# Side-chain swaps in a nanobody against a cyanobacterial glutamyl-tRNA reductase dimerisation domain protein

The nanobody covered a largely helical surface, a mixture of hydrophobic side chains and arginines, on a tetrapyrrole biosynthesis glutamyl-tRNA reductase dimerisation domain-containing protein from Cyanophyceae. All structures and effects on binding described here were computational estimates, and none was measured.

Target sequence: MDDLKAVVAQNQESRRRIAQEAEGLLEEESEAFDVWLRSLETVTTISCLRDKIETIREQELEKALSRLGSEFAEKHQEVIEALTRGIVNKILHDPMVQLRAQQDVEARRRCMQTLQMLFNLDVEELFS

Starting nanobody: EVQLVESGGGLVQAGGSLRLSCVASGITYGIDAMAWYRQPPGNERDWVATIIFDNTRYADSVKGRFTVSRDNAKNTLYLQMNSLEPEDTATYYCWDLIANIWGQGTLVTVSS

Computed backbone of the complex, before any changes:
């Protein structure tokens, strides 16, 4: 009787410890998963910003080339295109350096939300 | 224009090591969000590892054996592959998550 109760109690304590450890591991995985999801949100926002800017660059380039006429456009298209890419690259350089240097995930996330608002980005929700 | 070029593949014996490189050109935003995939002969492309800023994730089949890293100064992504197994035989591709572009791949063959 007492030996059986002792074995049962020891077994229950071991199961309780295992459950407690499993709860801790699940909590760590949930926090790591949330950090990962926020990183994916950052990727999505930057990709959306890049696509919007590239669309504008292409549209303005096409307008400029059309106004210049086909002979001038064919002769100088590469130089004009390089100008438009150079402008975009210089504007985006400092923001991207600052975002890369930001190690605080929450601060980076707030920056992404601000970018979405300021540039009217239609970012698809990854986490709904 | 963004381009990715993988290199470092080859023939290696089981238990050996290889280091793959993926050089990015034309990128103004850096290589902050990159992934490695592999396609075994006659199979679909499988995820291997992802690095986004300082966060890394690995497929269970390579965890502990493979390490992803990058050198932003050189715009180069690396995959260090240790303790290679014949099942690791595949064409390895890098993928830029932001630009949504793939490299052309580098073949890794692991012999018994």
């Amino acid at each position: 009787m007492d030996d059986l109760k002792a074995v049962v109690a020891q077994n229950q304590e071991s199961r309780r410890r295992i459950a407690q450890e499993a709860e801790g591991l699940l909590e760590e995985e949930s926090e790591a998963f949330d950090v990962w999801l926020r990183s994916l949100e950052t990727v999505t926002t930057i990709s959306c910003l890049r696509d919007k800017i590239e669309t504008i660059r292409e549209q303005e380039l096409e307008k400029a080339l059309s106004r210049l006429g086909s002979e001038f456009a064919e002769k100088h298209q590469e130089v004009i295109e390089a100008l438009t890419r150079g402008i975009v690259n210089k504007i985006l350089h400092d923001p991207m350096v600052q975002l890369r240097a930001q190690q605080d995930v929450e601060a980076r996330r707030r920056c992404m939300q601000t970018l979405q608002m300021l540039f009217n980005l239609d970012v698809e929700e990854l986490f709904s | 224009e963004v381009q990715l070029v993988e290199s470092g593949g080859g023939l290696v014996q089981a238990g050996g090591s290889l280091r793959l490189s993926c050089v990015a050109s034309g990128i103004t935003y850096g290589i902050d969000a990159m992934a490695w995939y592999r396609q075994p002969p006659g199979n679909e492309r499988d995820w291997v590892a992802t690095i986004i800023f300082d966060n890394t994730r690995y497929a269970d089949s390579v965890k502990g054996r493979f390490t992803v890293s990058r050198d932003n100064a050189k715009n180069t992504l690396y995959l260090q592959m240790n303790s290679l197994e014949p099942e690791d035989t595949a064409t390895y591709y890098c993928w830029d998550l932001i630009a949504n572009i793939w490299g052309q791949g580098t073949l890794v063959t692991v012999s018994s």

Residues were numbered sequentially along each chain, without an antibody numbering scheme. Each trial altered the incumbent, the best design up to that point, and was compared with it.

## Trial 1: Asp32Gly/Phe53Leu

In the starting nanobody, Asp32 of CDR1 formed a salt bridge with target Arg100, while Phe53 of CDR2 lay against target Thr42, Arg100 and Arg108. Swapping them for glycine and leucine was predicted to be highly damaging. The variant had no reliable pose. Losing both the charge and the ring around target Arg100 was a plausible cause, though their shares could not be separated.

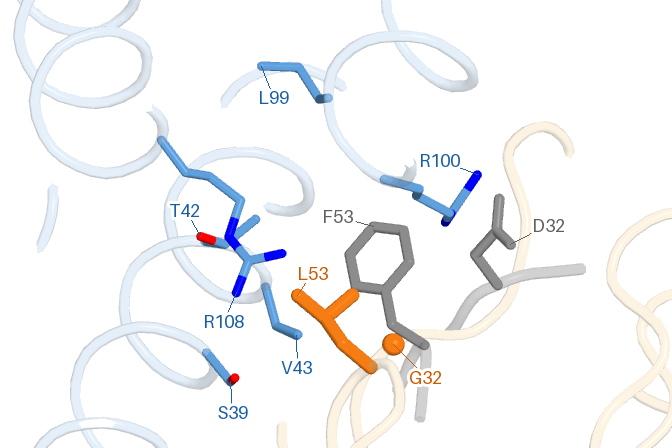
Asp32Gly/Phe53Leu near target Thr42, Arg100 and Arg108, with old side chains in gray, new ones in orange and target residues in blue. Each close-up shows one of several predicted models, with close polar atoms joined by dashes; a bond that most other predictions lack is treated as absent in the text.

## Trial 2: Ile98Thr

Ile98 of CDR3 rested on target Ile46 and hydrogen-bonded through its backbone to target Ser47. The threonine variant ranked lower, and its placement was uncertain. Threonine has the same backbone, so the likelier loss was hydrophobic contact from the smaller, more polar side chain.

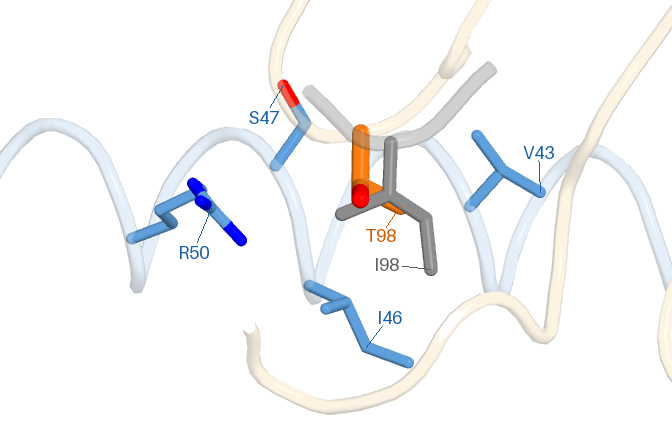
Ile98Thr with target Ile46, Ser47 and Arg50.

## Trial 3: Phe53Ile

This swap changed only Phe53, the ring beside target Thr42, Arg100 and Arg108. Isoleucine underperformed by a wide margin in silico and left no trustworthy pose. A flat aromatic face can lie along arginine side chains, and a branched aliphatic group probably made a poor substitute.

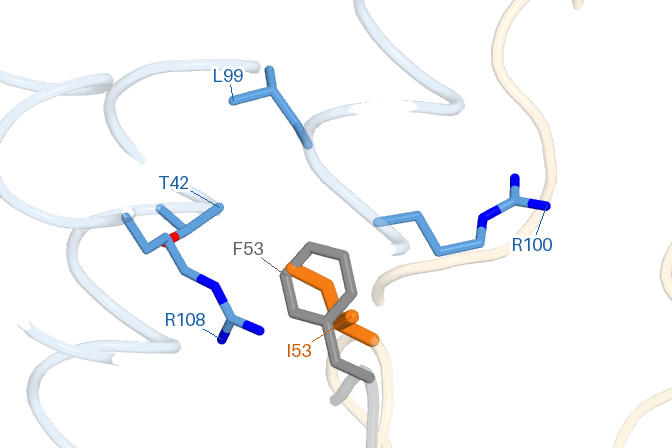
Phe53Ile with target Thr42, Leu99, Arg100 and Arg108.

## Trial 4: Thr50Ile

Thr50 of CDR2 touched target Trp36. Replacing it with isoleucine was expected to hurt binding, and the complex could not be modelled with confidence. Extra hydrophobicity might seem suited to a tryptophan, but the larger group may have crowded the site, or the hydroxyl may have supported the nanobody's own structure.

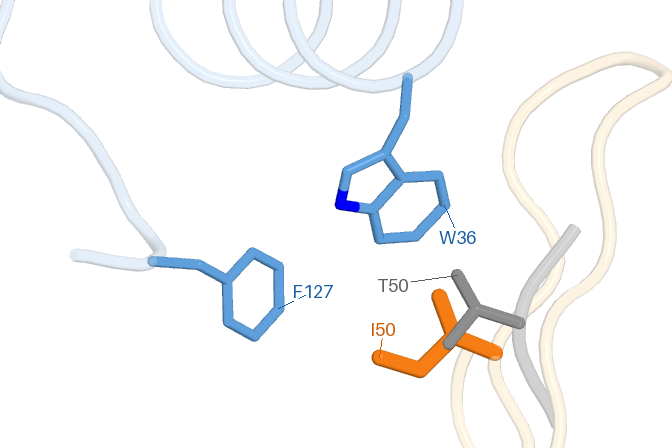
Thr50Ile with target Trp36 and Phe127.

## Trial 5: Ile31Pro/Ala33Gly

Both swaps fell in CDR1, where Ile31 had no consistent partner on the target and Ala33 met target Val43. The pair ranked below the incumbent, with no dependable binding geometry. Proline restricts the backbone, while glycine loosens it and here removed a contacting methyl group, so either could have disturbed the loop.

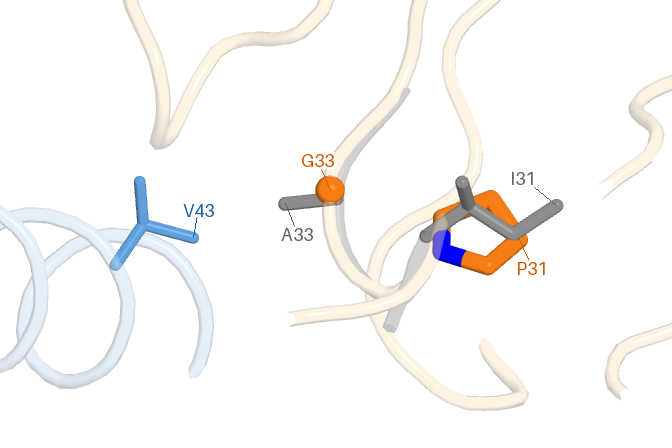
Ile31Pro/Ala33Gly overlaid on the earlier design's pose, with target Val43.

## Trial 6: Tyr29Leu/Asn55Leu

Tyr29 of CDR1 lay against target Arg50 and Met96, with a backbone hydrogen bond to target Arg100. Asn55 of CDR2 touched target Trp36 and hydrogen-bonded to target Ser39. The double leucine variant outperformed the starting design in silico and became the incumbent.

The pose shifted and both hydrogen bonds disappeared. Leu29 contacted target Arg50, Leu92 and Met96, Leu55 contacted target Val35 and Trp36, and the nanobody's Ile98 and Ala99 now reached target Arg50. Broader nonpolar packing apparently outweighed the lost bonds, although neither swap could be credited alone.

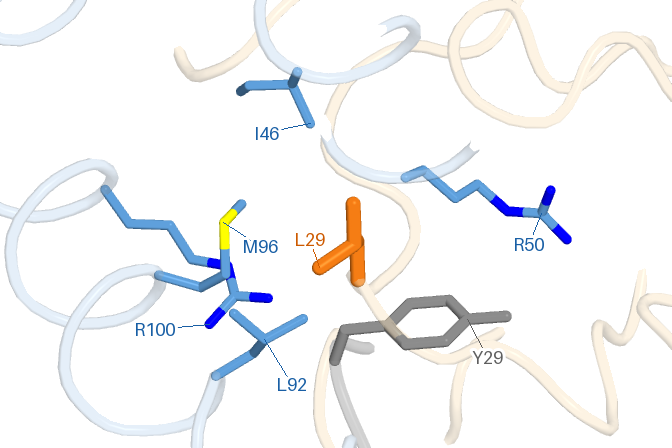
Tyr29Leu with target Arg50, Leu92, Met96 and Arg100.

## Trial 7: Asp32Ser/Phe53Ile

In the new incumbent, Asp32 still paired with target Arg100, and Phe53 lay against target Arg100 and Arg108. The serine and isoleucine combination ranked far lower and yielded no credible pose. Phe53Ile had already fared badly alone, so the cost of serine, which cannot form a salt bridge, remained unknown.

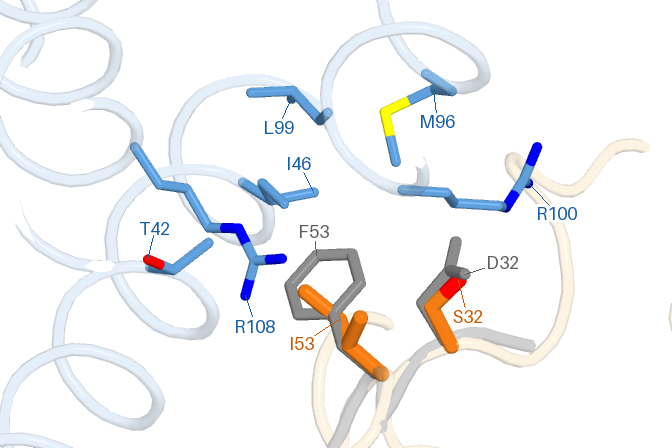
Asp32Ser/Phe53Ile overlaid on the earlier design's pose, with target Thr42, Arg100 and Arg108.

## Trial 8: Asn100Lys

Asn100 of the nanobody's CDR3 made no persistent contact with the target. Lysine at this position was predicted to be advantageous and was carried forward. It formed a salt bridge with target Asp51, suggesting that a long, positively charged side chain could use an acidic partner that asparagine had left unengaged.

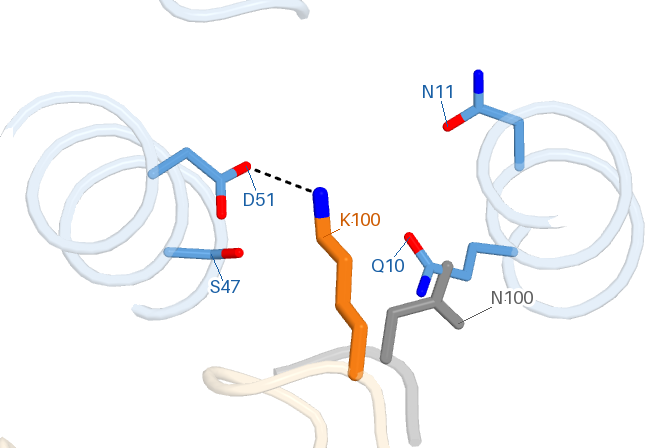
Asn100Lys with target Gln10, Ser47 and Asp51.

## Trial 9: Leu29Phe/Leu97Asn

Leu29 sat against target Arg50, Leu92 and Met96, and Leu97 of CDR3 against target Val43. Together, the swaps were expected to hurt binding severely. No well-defined pose emerged. Asparagine put a polar amide at a hydrophobic contact, and phenylalanine may have fitted the leucine site poorly, but the trial did not distinguish these explanations.

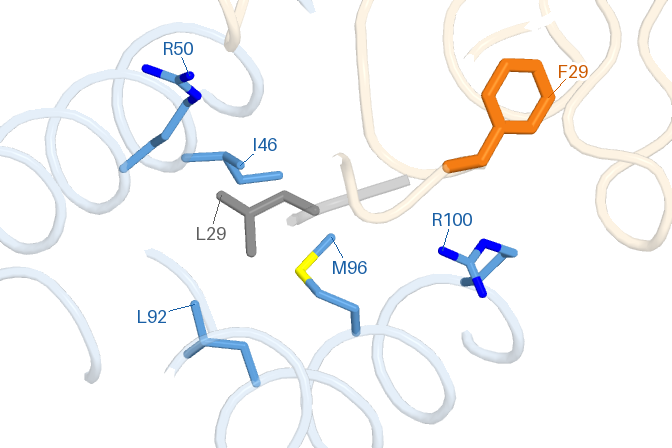
Leu29Phe overlaid on the earlier design's pose, with target Arg50, Leu92 and Met96.

## Trial 10: Lys100Asp

This swap reversed the charge of the nanobody's Lys100, the partner of target Asp51. The variant underperformed in silico. Aspartate found no stable contact on the target, consistent with loss of the salt bridge and possibly with repulsion between two carboxylates.

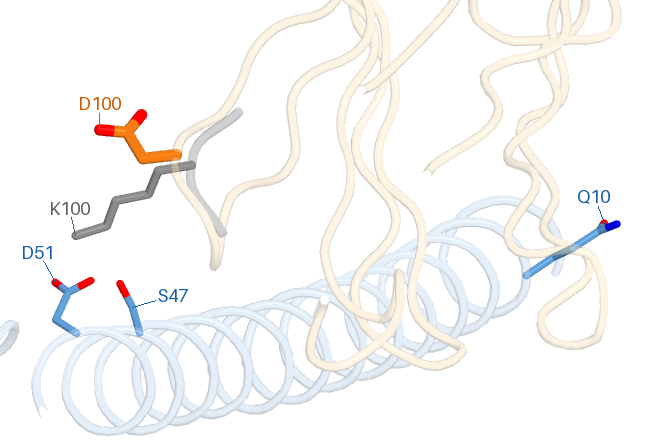
Lys100Asp with target Gln10, Ser47 and Asp51.

## Trial 11: Leu97Ile

The nanobody's Leu97, in contact with target Val43, was exchanged for its isomer. The change was predicted to be strongly damaging. Ile97 still touched Val43, but the nanobody's Ala99 lost its contact with target Arg50. Branching nearer the backbone may have reshaped CDR3, although the contacts alone did not explain so large a drop.

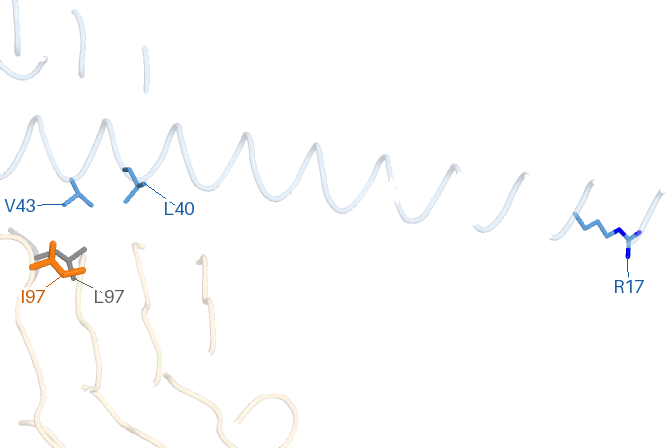
Leu97Ile with target Arg17, Leu40 and Val43.

## Trial 12: Thr28Gly

Thr28 of CDR1 was hydrogen-bonded to target Asn89 in the incumbent. Glycine was predicted to be tolerated, ranking about level, and the incumbent was retained. Gly28 bonded to Asn89 through its backbone, which probably made the side chain dispensable.

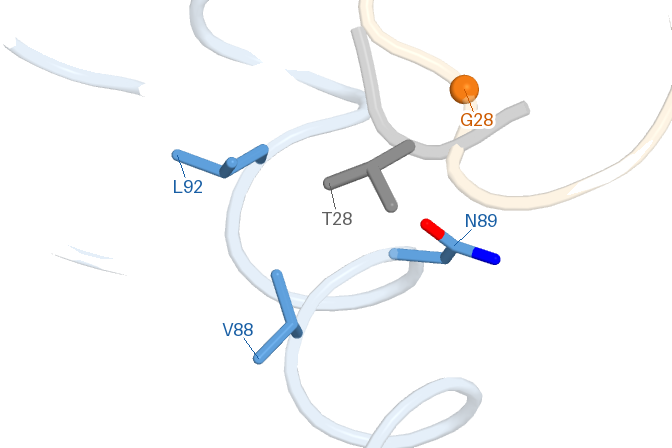
Thr28Gly with target Val88, Asn89 and Leu92.

## Trial 13: Phe53Tyr

This swap added a hydroxyl to the nanobody's Phe53, which lay against target Arg100 and Arg108. The tyrosine variant ranked higher and replaced the incumbent. Tyr53 kept both arginine contacts and regained the one with target Thr42 seen in the starting design. No new hydrogen bond appeared, so the gain may have come from fuller packing of a ring that remained aromatic.

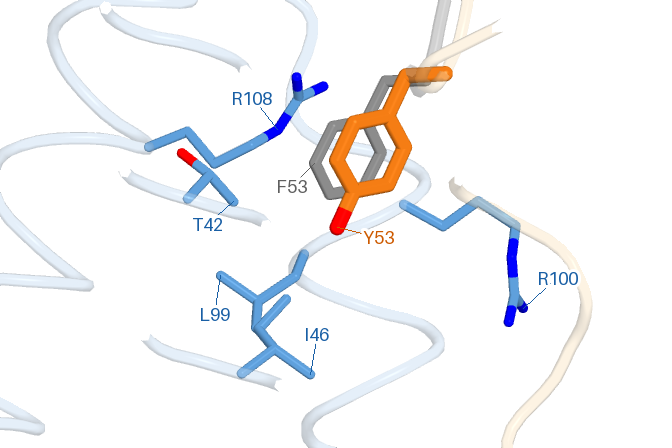
Phe53Tyr with target Thr42, Leu99, Arg100 and Arg108.

## Trial 14: Asp32Gly

Here the nanobody's Asp32, which both packed against target Arg100 and formed a salt bridge with it, was swapped alone. Glycine ranked far below the incumbent.

Gly32 held no lasting contact, and the pose moved. The nanobody's Leu29 lost target Arg50 and Leu92, and its Ala99 also lost Arg50. A new hydrogen bond from Tyr53 to the backbone of target Leu99, and a contact between the nanobody's Asn72 and target Arg100, did not compensate. The aspartate thus appeared to position the wider interface, though glycine's flexibility could also have contributed.

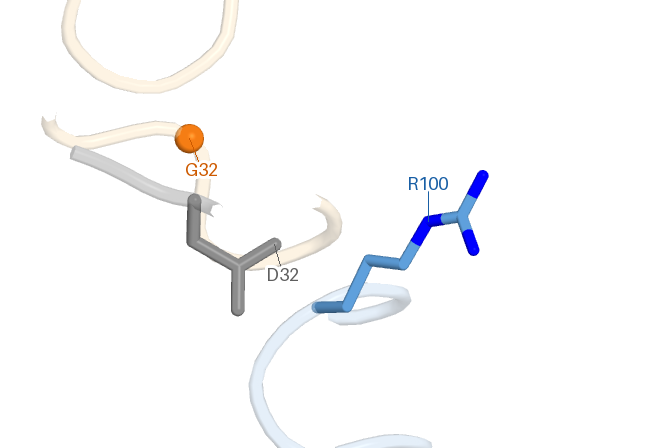
Asp32Gly with target Arg100.

## Trial 15: Leu29Tyr/Tyr53Phe

These swaps restored two starting residues, replacing Leu29, which touched target Arg50, Leu92 and Met96, and Tyr53, which touched target Thr42, Arg100 and Arg108. The double reversion was expected to hurt binding and was not kept.

Tyr29 recovered its backbone hydrogen bond to target Arg100 but lacked the Leu92 contact, and Phe53 touched only target Thr42 and Arg108. Reduced packing was a plausible reason. Because phenylalanine had already ranked below tyrosine at position 53, the result did not isolate the effect of position 29.

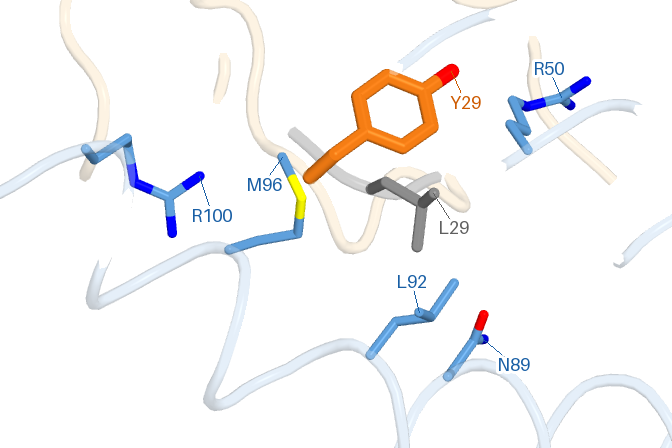
Leu29Tyr with target Arg50, Leu92, Met96 and Arg100.

## Trial 16: Ile27Tyr

Ile27 of CDR1 rested against target Arg85 and Asn89. Tyrosine made no appreciable difference to the ranking, and the incumbent stayed. Tyr27 gave up both contacts and only grazed target Arg50, while the nanobody's Ala99 lost its contact with that arginine. The contacts did not explain why these losses cost so little.

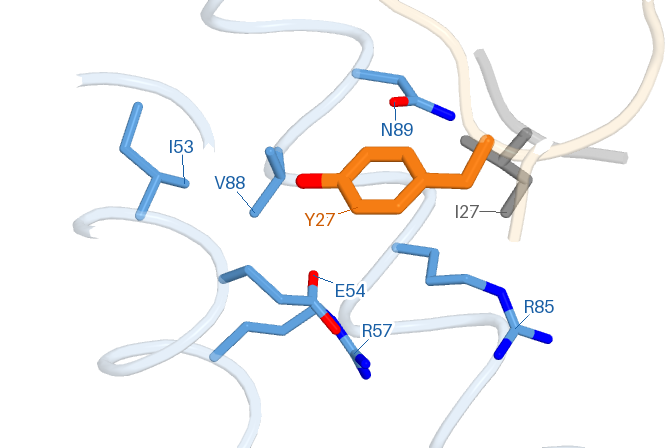
Ile27Tyr with target Arg85, Val88 and Asn89.

## The final design

The best design came from trial 13 and carried Tyr29Leu/Phe53Tyr/Asn55Leu/Asn100Lys. It ranked far higher than the starting nanobody, and its predicted interface was of moderate confidence.

Final nanobody: EVQLVESGGGLVQAGGSLRLSCVASGITLGIDAMAWYRQPPGNERDWVATIIYDLTRYADSVKGRFTVSRDNAKNTLYLQMNSLEPEDTATYYCWDLIAKIWGQGTLVTVSS

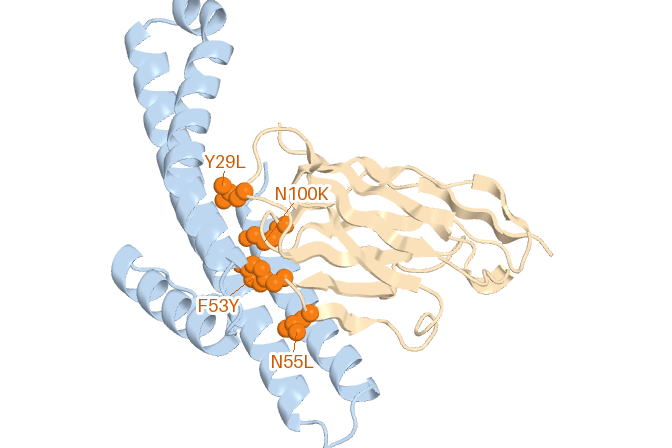
The final complex, with the target in pale blue, the nanobody in pale orange and side chains that differ from the start as orange spheres.

## What the predictions favored on this target

The predictions favored an acid and an aromatic ring together at target Arg100. The nanobody's Asp32 supplied the salt bridge, and Tyr53, preferred over phenylalanine, spanned target Thr42, Arg100 and Arg108. A second charge pair, from the nanobody's Lys100 to target Asp51, was also favored.

The remaining interface relied mainly on packing. In CDR3, Leu97 suited target Val43 and Ile98 suited target Ile46. Leucines at nanobody positions 29 and 55, favored as a pair, covered target Leu92 and Met96, and Val35 and Trp36, respectively. The nanobody's Thr50, Arg57 and Ile52 also met Trp36, although the last two were never varied. Positions 27 and 28 each tolerated the one swap tried.

The predictions argued against glycine at nanobody position 32, an aliphatic residue at 53, an acid at 100, threonine at 98 and the Ile31Pro/Ala33Gly pair. Hydrophobicity alone was not enough: isoleucine was disfavored at both 50 and 97, suggesting that side chains there also needed the appropriate shape.